A leucine sits on a helix of the target, a bacterial DUF4258 domain-containing protein, with nonpolar neighbours to one side and glutamates to the other. An antibody Fv is modelled with its heavy chain (HC) over this leucine and its light chain (LC) against a more polar stretch nearby.

Target sequence: MKCSQYFLSTRQRPDRQAIALEWIEEVVDHPEHRLHQSDGRLRLWARVPQAEGRWLRVVLLEDGETVHNAFFDRSFRP

Starting design: VH: QVQLQQSGAELVRPGTSVKMSCKAAGYRFTYHPVGWIKQRPGHGLEWIGDILSLFDVINYNEKFKVKATLTADTSSVTAYMQLSSLTSEDSAIYYCTRGHPAVGGYWGQGTLVTVSA VL: DIVMTQSPSSLAMSVGQKVTLSCKSSQSLFFSSSQRKYLAWYQQKPGQSPKMLVYFASTRESGVPDRFIGSGSGTDFTLTISSVQAEDLADYFCQQGYSSPYTFGAGTKLELK

Modelled complex:
């Protein structure tokens, strides 16, 4: 798993440290939903059973593999 | 099951260094930080730092940044802490932990370090 | 650094009594985006490593008896033992997980009268 400097810096937040890297990997490998941003980034979503079934959003950079952001998306409506 | 097995007790002289180990099993080692905690009688518990080996990220408590050096070896599934320039204040039990401190954690059994002239 | 203040430093009690332990932080441990309070409670028996009892201020760890009740908000947190058992005689520590360095309180020693 590759990540950006933005991901590393924001992971210091307590809410982000609680997101297991295995969950991020699962979203990247088996997204339930995806959206291609106009800037070339990719938004991926999947539910996380270990976190009460909440929607985890993972944002990949333009290369389609570098994790830029990951957080529980309370606003997501599939 | 998650296991953290720490190296045995150390009896060392002031001014020397000591390196202790924390061997992990039962989980994906590189995906979870290994933390280190100092416990000295009368001084409570102190968080020293952690290491996330997937990204080679090390976070230190500033108080320990010169005293402690955290490393990990993914091939042996082992985290290490080295303490330098030992004094009697370094005599303590040192624990390794797996995971973020406030979100469920696993603790090793501790390594007793005794610094004695 | 976030300072964690525990009180009392020691407490003697009889089996069956209700015990309330206090932990106060020098700043809020509530993170609004997660709606979580980053406070954990540990029990440490003599000769053993600490064992987590409660995380997120009020969530019991798996296998922890129902008599251990964590509560609180902002900067003021409590661990209540509703009916103390003989095996509950231990040191109790709080720890904040809000920001590095993840500091501990000085602890409360719970003793049998």

All structures and outcomes here are computer predictions, not measurements. Residues are numbered sequentially along each chain rather than by an antibody scheme. Each variant is made from the running best, initially the starting design, and compared with it.

Problem: What happens when HC Phe55Asn replaces an aromatic ring in CDR-H2 with a small amide?

Solution: Predicted affinity falls sharply. The phenylalanine lies against target Met1, Cys3, Phe7, Leu8 and Leu21, the helical leucine, which together form a hydrophobic patch. Asparagine is probably too short and polar to cover such a surface, although the variant cannot be placed reliably enough to read its contacts.

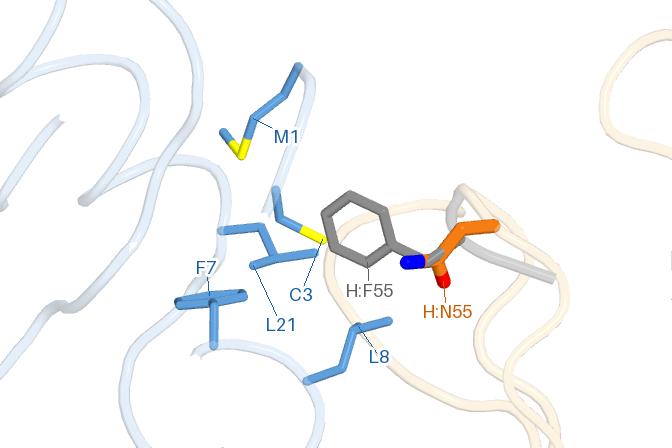
HC Phe55Asn laid onto the earlier design's pose, with the old side chain gray, the new one orange, and target Met1, Cys3, Phe7, Leu8 and Leu21 blue. These views use one predicted model apiece and draw its polar contacts as dashes; a bond that most other predictions lack is treated as absent in the text.

Problem: LC Phe31Tyr adds a hydroxyl to a ring in CDR-L1. Does that matter?

Solution: The prediction hardly moves, and phenylalanine stays. Both rings rest on target Arg13, Pro14 and Asp15, and tyrosine adds a hydrogen bond to Arg13. That bond may merely replace one with water.

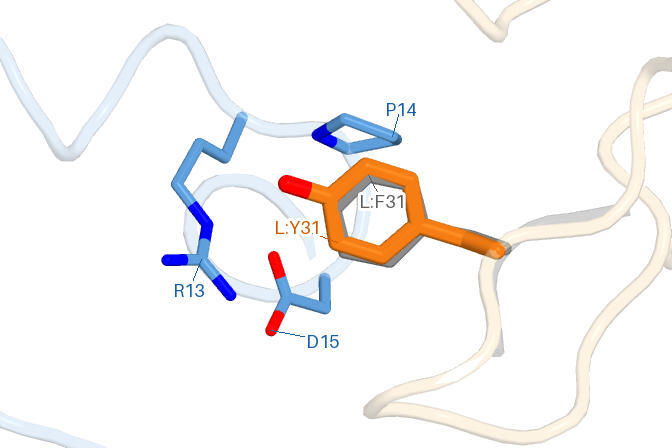
LC Phe31Tyr beside target Arg13, Pro14 and Asp15.

Problem: How does a larger hydrophobic side chain fare in CDR-H2, with HC Leu52Phe?

Solution: It comes out far behind in the prediction. HC Leu52 meets target Leu21, whereas the variant yields no dependable bound arrangement. Since both side chains are nonpolar, shape is the likely difficulty: a broad, rigid ring may not fit where a branched chain does.

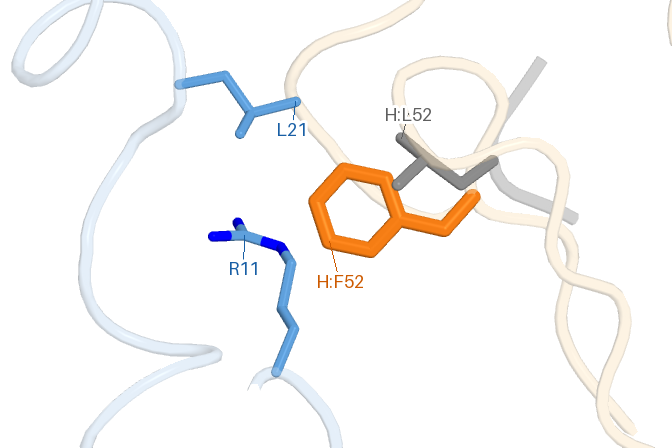
HC Leu52Phe laid onto the earlier design's pose, with target Arg11 and Leu21.

Problem: Suppose a glycine in CDR-H3 acquires a ring, through HC Gly105Phe. What follows?

Solution: A predicted gain, and the variant becomes the running best. Neither residue keeps steady contact with the target. Nearby, however, HC Ala102 now settles against target Pro14, while HC His100 loses its hydrogen bond to target Gln17. The benefit therefore seems indirect, perhaps because replacing a flexible glycine changes how the loop sits.

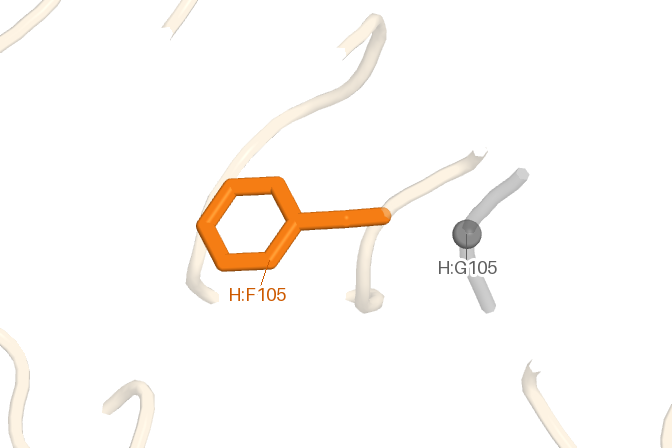
HC Gly105Phe, with no target residue near enough to be drawn.

Problem: What if CDR-L1 trades an aromatic side chain for an aliphatic one, as in LC Phe31Leu?

Solution: The variant ranks about level and is not kept. Leucine still covers target Pro14 and Asp15 but gives up Arg13, and LC Ser34 slips away from target Asp15. Taken with the tyrosine result, this suggests that a moderately large nonpolar surface suffices here.

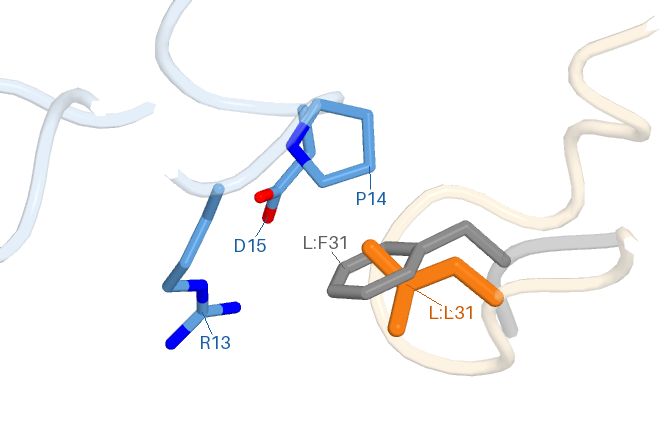
LC Phe31Leu with target Arg13, Pro14 and Asp15.

Problem: HC Val103Ile lengthens a CDR-H3 side chain by one carbon. What is the effect?

Solution: Predicted binding is essentially unchanged, so valine remains. Either residue leans on target Ala18, a small nonpolar partner suited to both, and the extra carbon finds nothing new to touch.

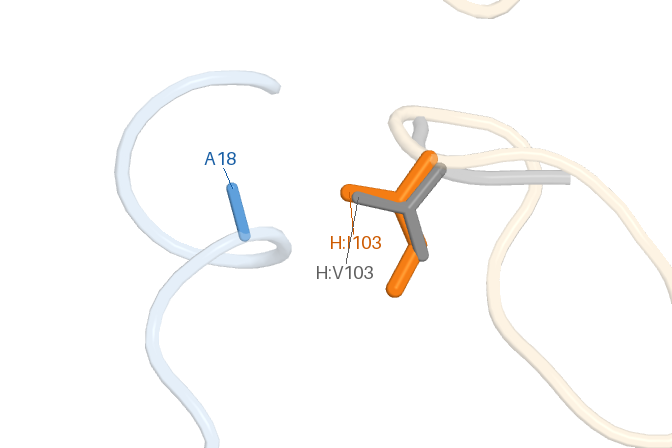
HC Val103Ile next to target Ala18.

Problem: What does removing a hydroxyl from CDR-H1 do, through HC Tyr31Phe?

Solution: It makes little difference to the prediction, and tyrosine is retained. The hydrogen bond to target Glu25 disappears, but the ring still lies across target Met1, Leu21, Glu22 and Glu25. The ring's packing appears to be enough without that bond.

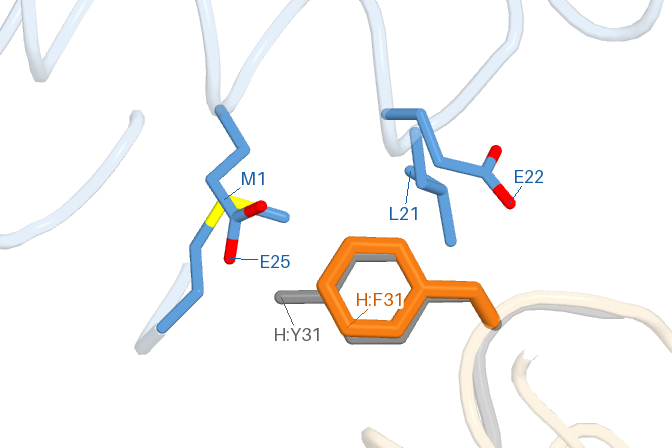
HC Tyr31Phe among target Met1, Leu21, Glu22 and Glu25.

Problem: LC Ser34Asp brings a negative charge into CDR-L1. How does it rank?

Solution: It ranks higher and is carried forward. Aspartate touches target Asp15 just as serine does, while neighbouring LC Ser33 loses its hydrogen bond to that residue. These contacts do not explain the predicted gain, particularly as two carboxylates would ordinarily repel.

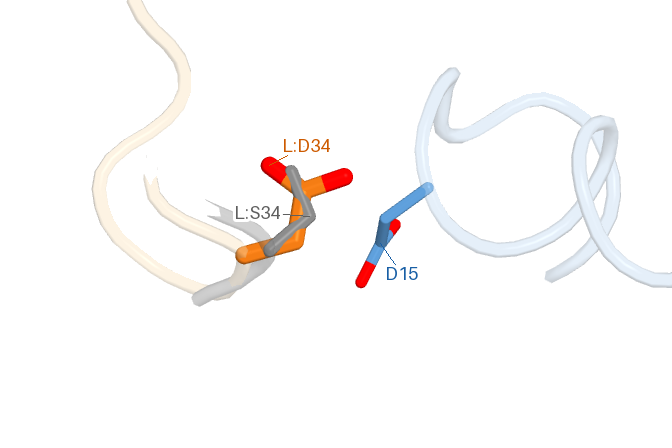
LC Ser34Asp beside target Asp15.

Problem: What comes of putting a proline into CDR-H3, with HC His100Pro?

Solution: Predicted affinity rises, and the substitution joins the running best. Proline keeps histidine's contact with target Gln17, and HC Ala102 now also presses against Gln17 and makes a backbone hydrogen bond to it. Proline restricts backbone rotation, so it may hold the loop in a shape that suits this part of the target.

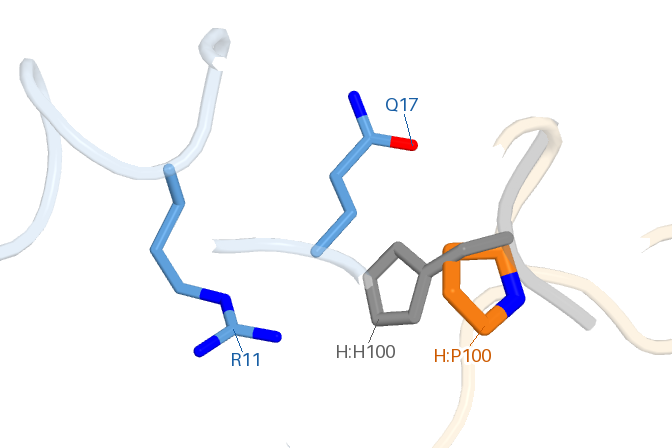
HC His100Pro with target Arg11 and Gln17.

Problem: Back in CDR-H1, how does HC Tyr31Asp compare with the running best?

Solution: The predicted loss is large. Aspartate still touches target Leu21 and Glu22, but it lacks tyrosine's packing against Met1 and Glu25 and the hydrogen bond to the latter. It also sets a negative charge close to both glutamates. Repulsion and lost surface probably act together, and this variant cannot separate them.

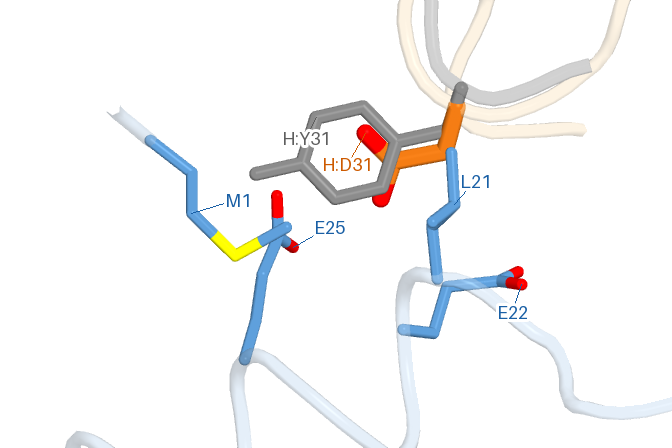
HC Tyr31Asp among target Met1, Leu21, Glu22 and Glu25.

Problem: LC Arg36Asn takes a positive charge out of CDR-L1. Does the ranking shift?

Solution: Not appreciably, and arginine stays. Its salt bridge to target Glu52, seen in the starting design, is already absent in the running best, where it sits near the like charge of target Arg54. Asparagine makes no lasting target contact, while LC Tyr38 gains a hydrogen bond to the backbone of target Pro14. The position seems to contribute little either way.

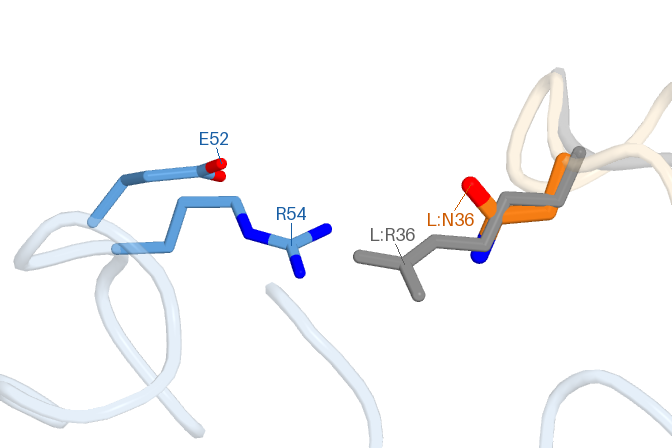
LC Arg36Asn with target Glu52 and Arg54.

Problem: What happens when a branched CDR-H3 side chain turns aromatic, in HC Val103Tyr?

Solution: The substitution is predicted to impair binding. Tyrosine preserves valine's contact with target Ala18 and even adds a hydrogen bond to its backbone. Since isoleucine is tolerated, the cost may lie in accommodating a much bulkier ring, which a new bond need not repay.

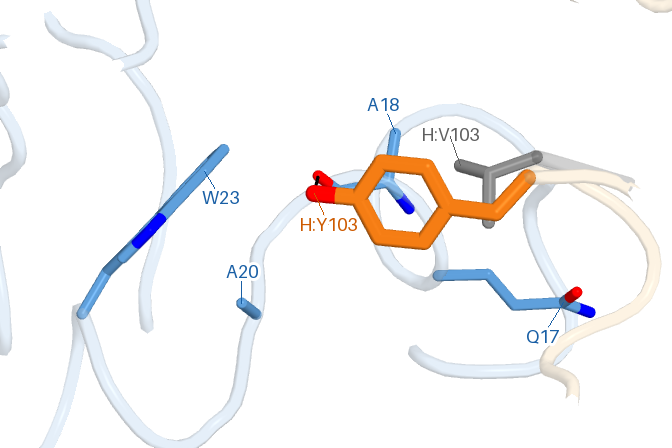
HC Val103Tyr with target Gln17, Ala18, Ala20 and Trp23.

Problem: How does CDR-L1 respond to another aspartate, LC Ser33Asp?

Solution: The prediction is roughly a tie, leaving the running best as it is. Serine only grazes target Arg13 and Asp15. Aspartate forms a salt bridge with the arginine but also approaches the negative Asp15, so attraction and repulsion plausibly cancel.

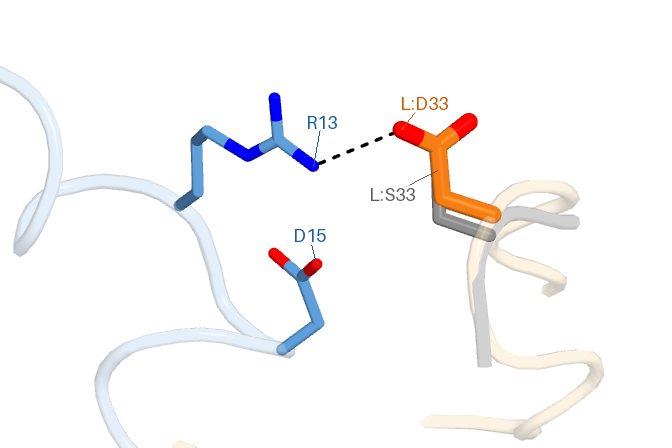
LC Ser33Asp near target Arg13 and Asp15.

Problem: Further along CDR-L1, what does LC Tyr38Leu do?

Solution: This variant ranks lower. Leucine still meets target Pro14 but cannot make tyrosine's hydrogen bond to the backbone of target Asp15. Meanwhile LC Ser33 regains a hydrogen bond to Asp15, and LC Phe31 parts from target Arg13. Because LC Phe31Leu gives up that same arginine contact at no evident cost, the loss of tyrosine's ring and bond is the likelier cause.

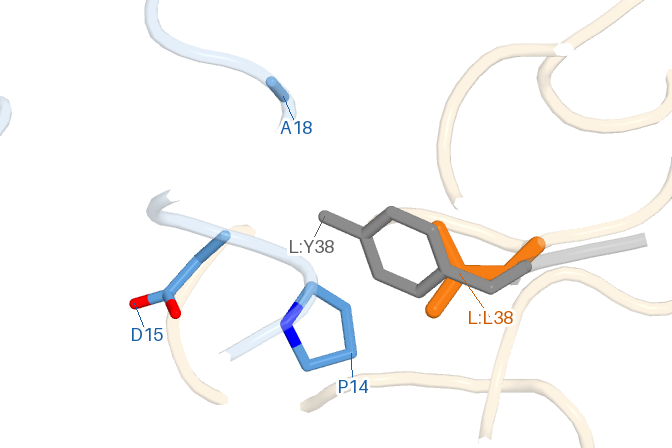
LC Tyr38Leu with target Pro14, Asp15 and Ala18.

Problem: HC Pro100Gln exchanges the new CDR-H3 proline for a polar side chain. Where does that land?

Solution: It lands behind in the prediction, so proline stays. Glutamine touches target Gln17, as proline and histidine both do, and that contact alone cannot distinguish them. Proline's lead over both fits the idea that its value lies in constraining the backbone.

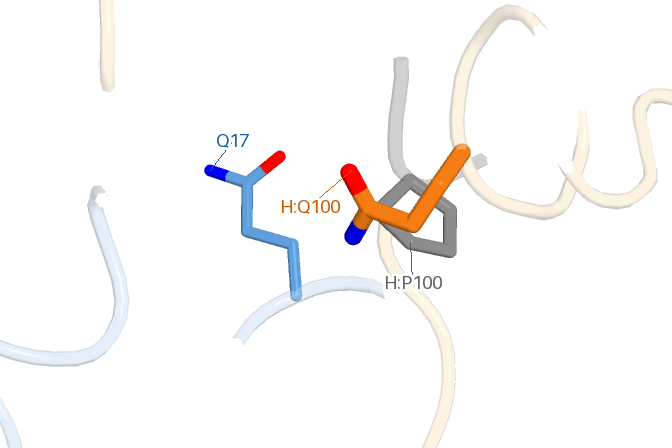
HC Pro100Gln beside target Gln17.

Problem: What about a smaller, more polar ring in CDR-H1, with HC Tyr31His?

Solution: Predicted affinity holds about steady, and the variant is not adopted. Histidine lies against target Leu21 and Glu22 and keeps a hydrogen bond to Glu25, though the packing with Met1 and Glu25 is gone. Aspartate loses that packing too, so its much poorer showing more likely reflects its charge or its lack of a ring.

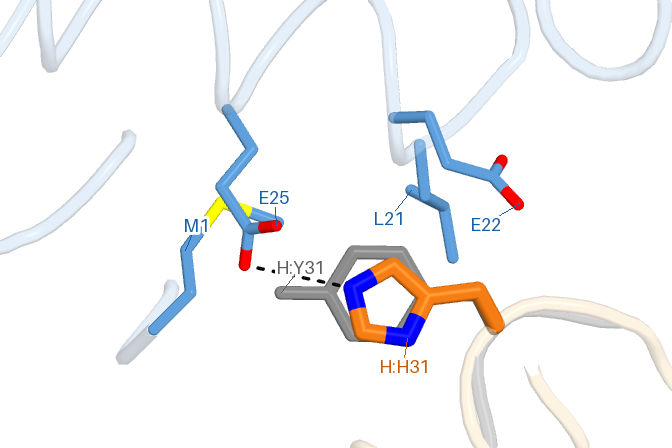
HC Tyr31His among target Met1, Leu21, Glu22 and Glu25.

Problem: HC Ala102Leu adds nonpolar surface to CDR-H3. What is the result?

Solution: A steep predicted loss. Alanine nestles against target Pro14 and Gln17, with a backbone hydrogen bond to the glutamine. Leucine holds no stable contact at all, and HC Val103 also leaves target Ala18. The larger side chain probably pushes the loop off the surface.

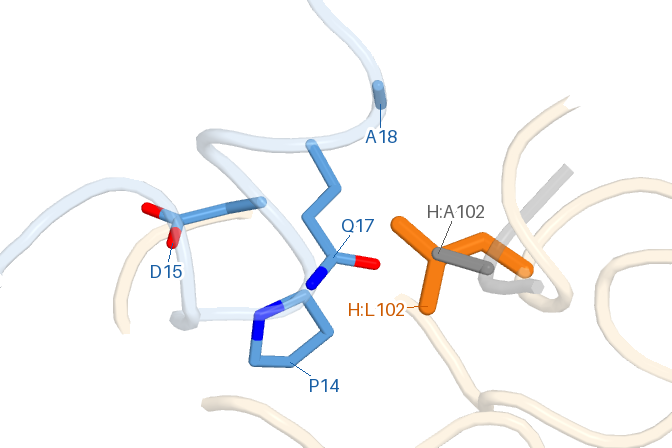
HC Ala102Leu with target Pro14, Asp15, Gln17 and Ala18.

Problem: And how does a flexible, charged side chain fare at that position, in HC Ala102Glu?

Solution: It ranks far lower, and alanine remains. Glutamate reaches target Pro14 and Gln17, but the backbone hydrogen bond is lost. HC Pro100 and LC Tyr102 also let go of target Gln17, and HC Val57 of target Leu8. In exchange come a backbone hydrogen bond from LC Asp34 to target Arg54 and a salt bridge from LC Arg36 to target Glu52. With leucine and glutamate both faring badly, size looks like the shared difficulty.

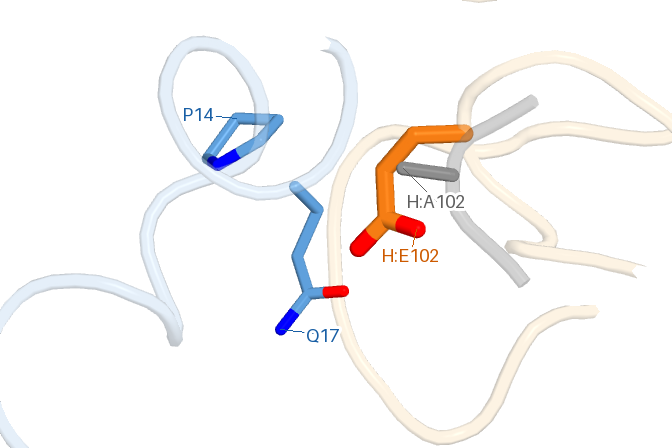
HC Ala102Glu beside target Pro14 and Gln17.

The best design overall is HC His100Pro + HC Gly105Phe + LC Ser34Asp, which comes out far ahead of the starting design in the prediction and has a confidently modelled interface.

Final design: VH: QVQLQQSGAELVRPGTSVKMSCKAAGYRFTYHPVGWIKQRPGHGLEWIGDILSLFDVINYNEKFKVKATLTADTSSVTAYMQLSSLTSEDSAIYYCTRGPPAVGFYWGQGTLVTVSA VL: DIVMTQSPSSLAMSVGQKVTLSCKSSQSLFFSSDQRKYLAWYQQKPGQSPKMLVYFASTRESGVPDRFIGSGSGTDFTLTISSVQAEDLADYFCQQGYSSPYTFGAGTKLELK

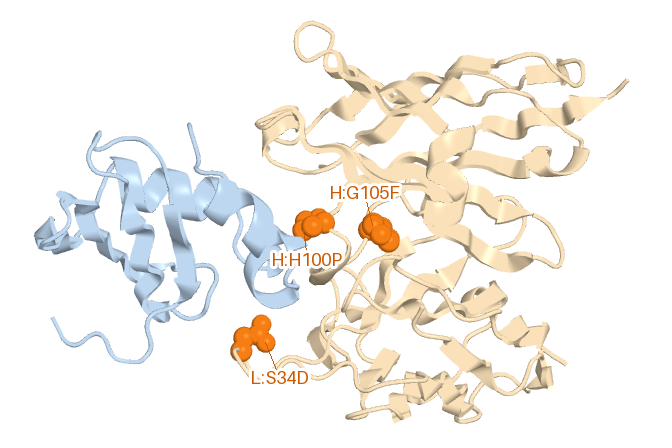
The whole final complex, with the target pale blue, the binder pale orange, and the side chains changed by HC His100Pro + HC Gly105Phe + LC Ser34Asp as orange spheres.

What, then, does this target want from a binder? Around target Leu21, the predictions favor well-fitted nonpolar side chains: HC Phe55 across the hydrophobic patch and HC Leu52 against the leucine itself. Beside target Glu22 and Glu25 they favor a ring at HC position 31, whether tyrosine, phenylalanine or histidine. HC His32 and HC Arg28 supply polar partners for those glutamates, though no variant tests them.

Along target Pro14, Gln17 and Ala18, the preference is for a close-fitting CDR-H3, with HC Pro100, a small HC Ala102, valine or isoleucine at HC position 103, and HC Phe105 apparently helping indirectly. In the light chain, the predictions favor LC Tyr38 reaching the backbone of target Asp15 and, for unclear reasons, LC Asp34, while LC positions 31, 33 and 36 tolerate the substitutions tried.

They argue against a small polar residue on the hydrophobic patch, an acid facing the target's glutamates, aromatic bulk at HC positions 52 and 103, and longer side chains at HC position 102. On this surface, fit and loop shape appear to count for more in predicted binding than an added side-chain hydrogen bond or salt bridge.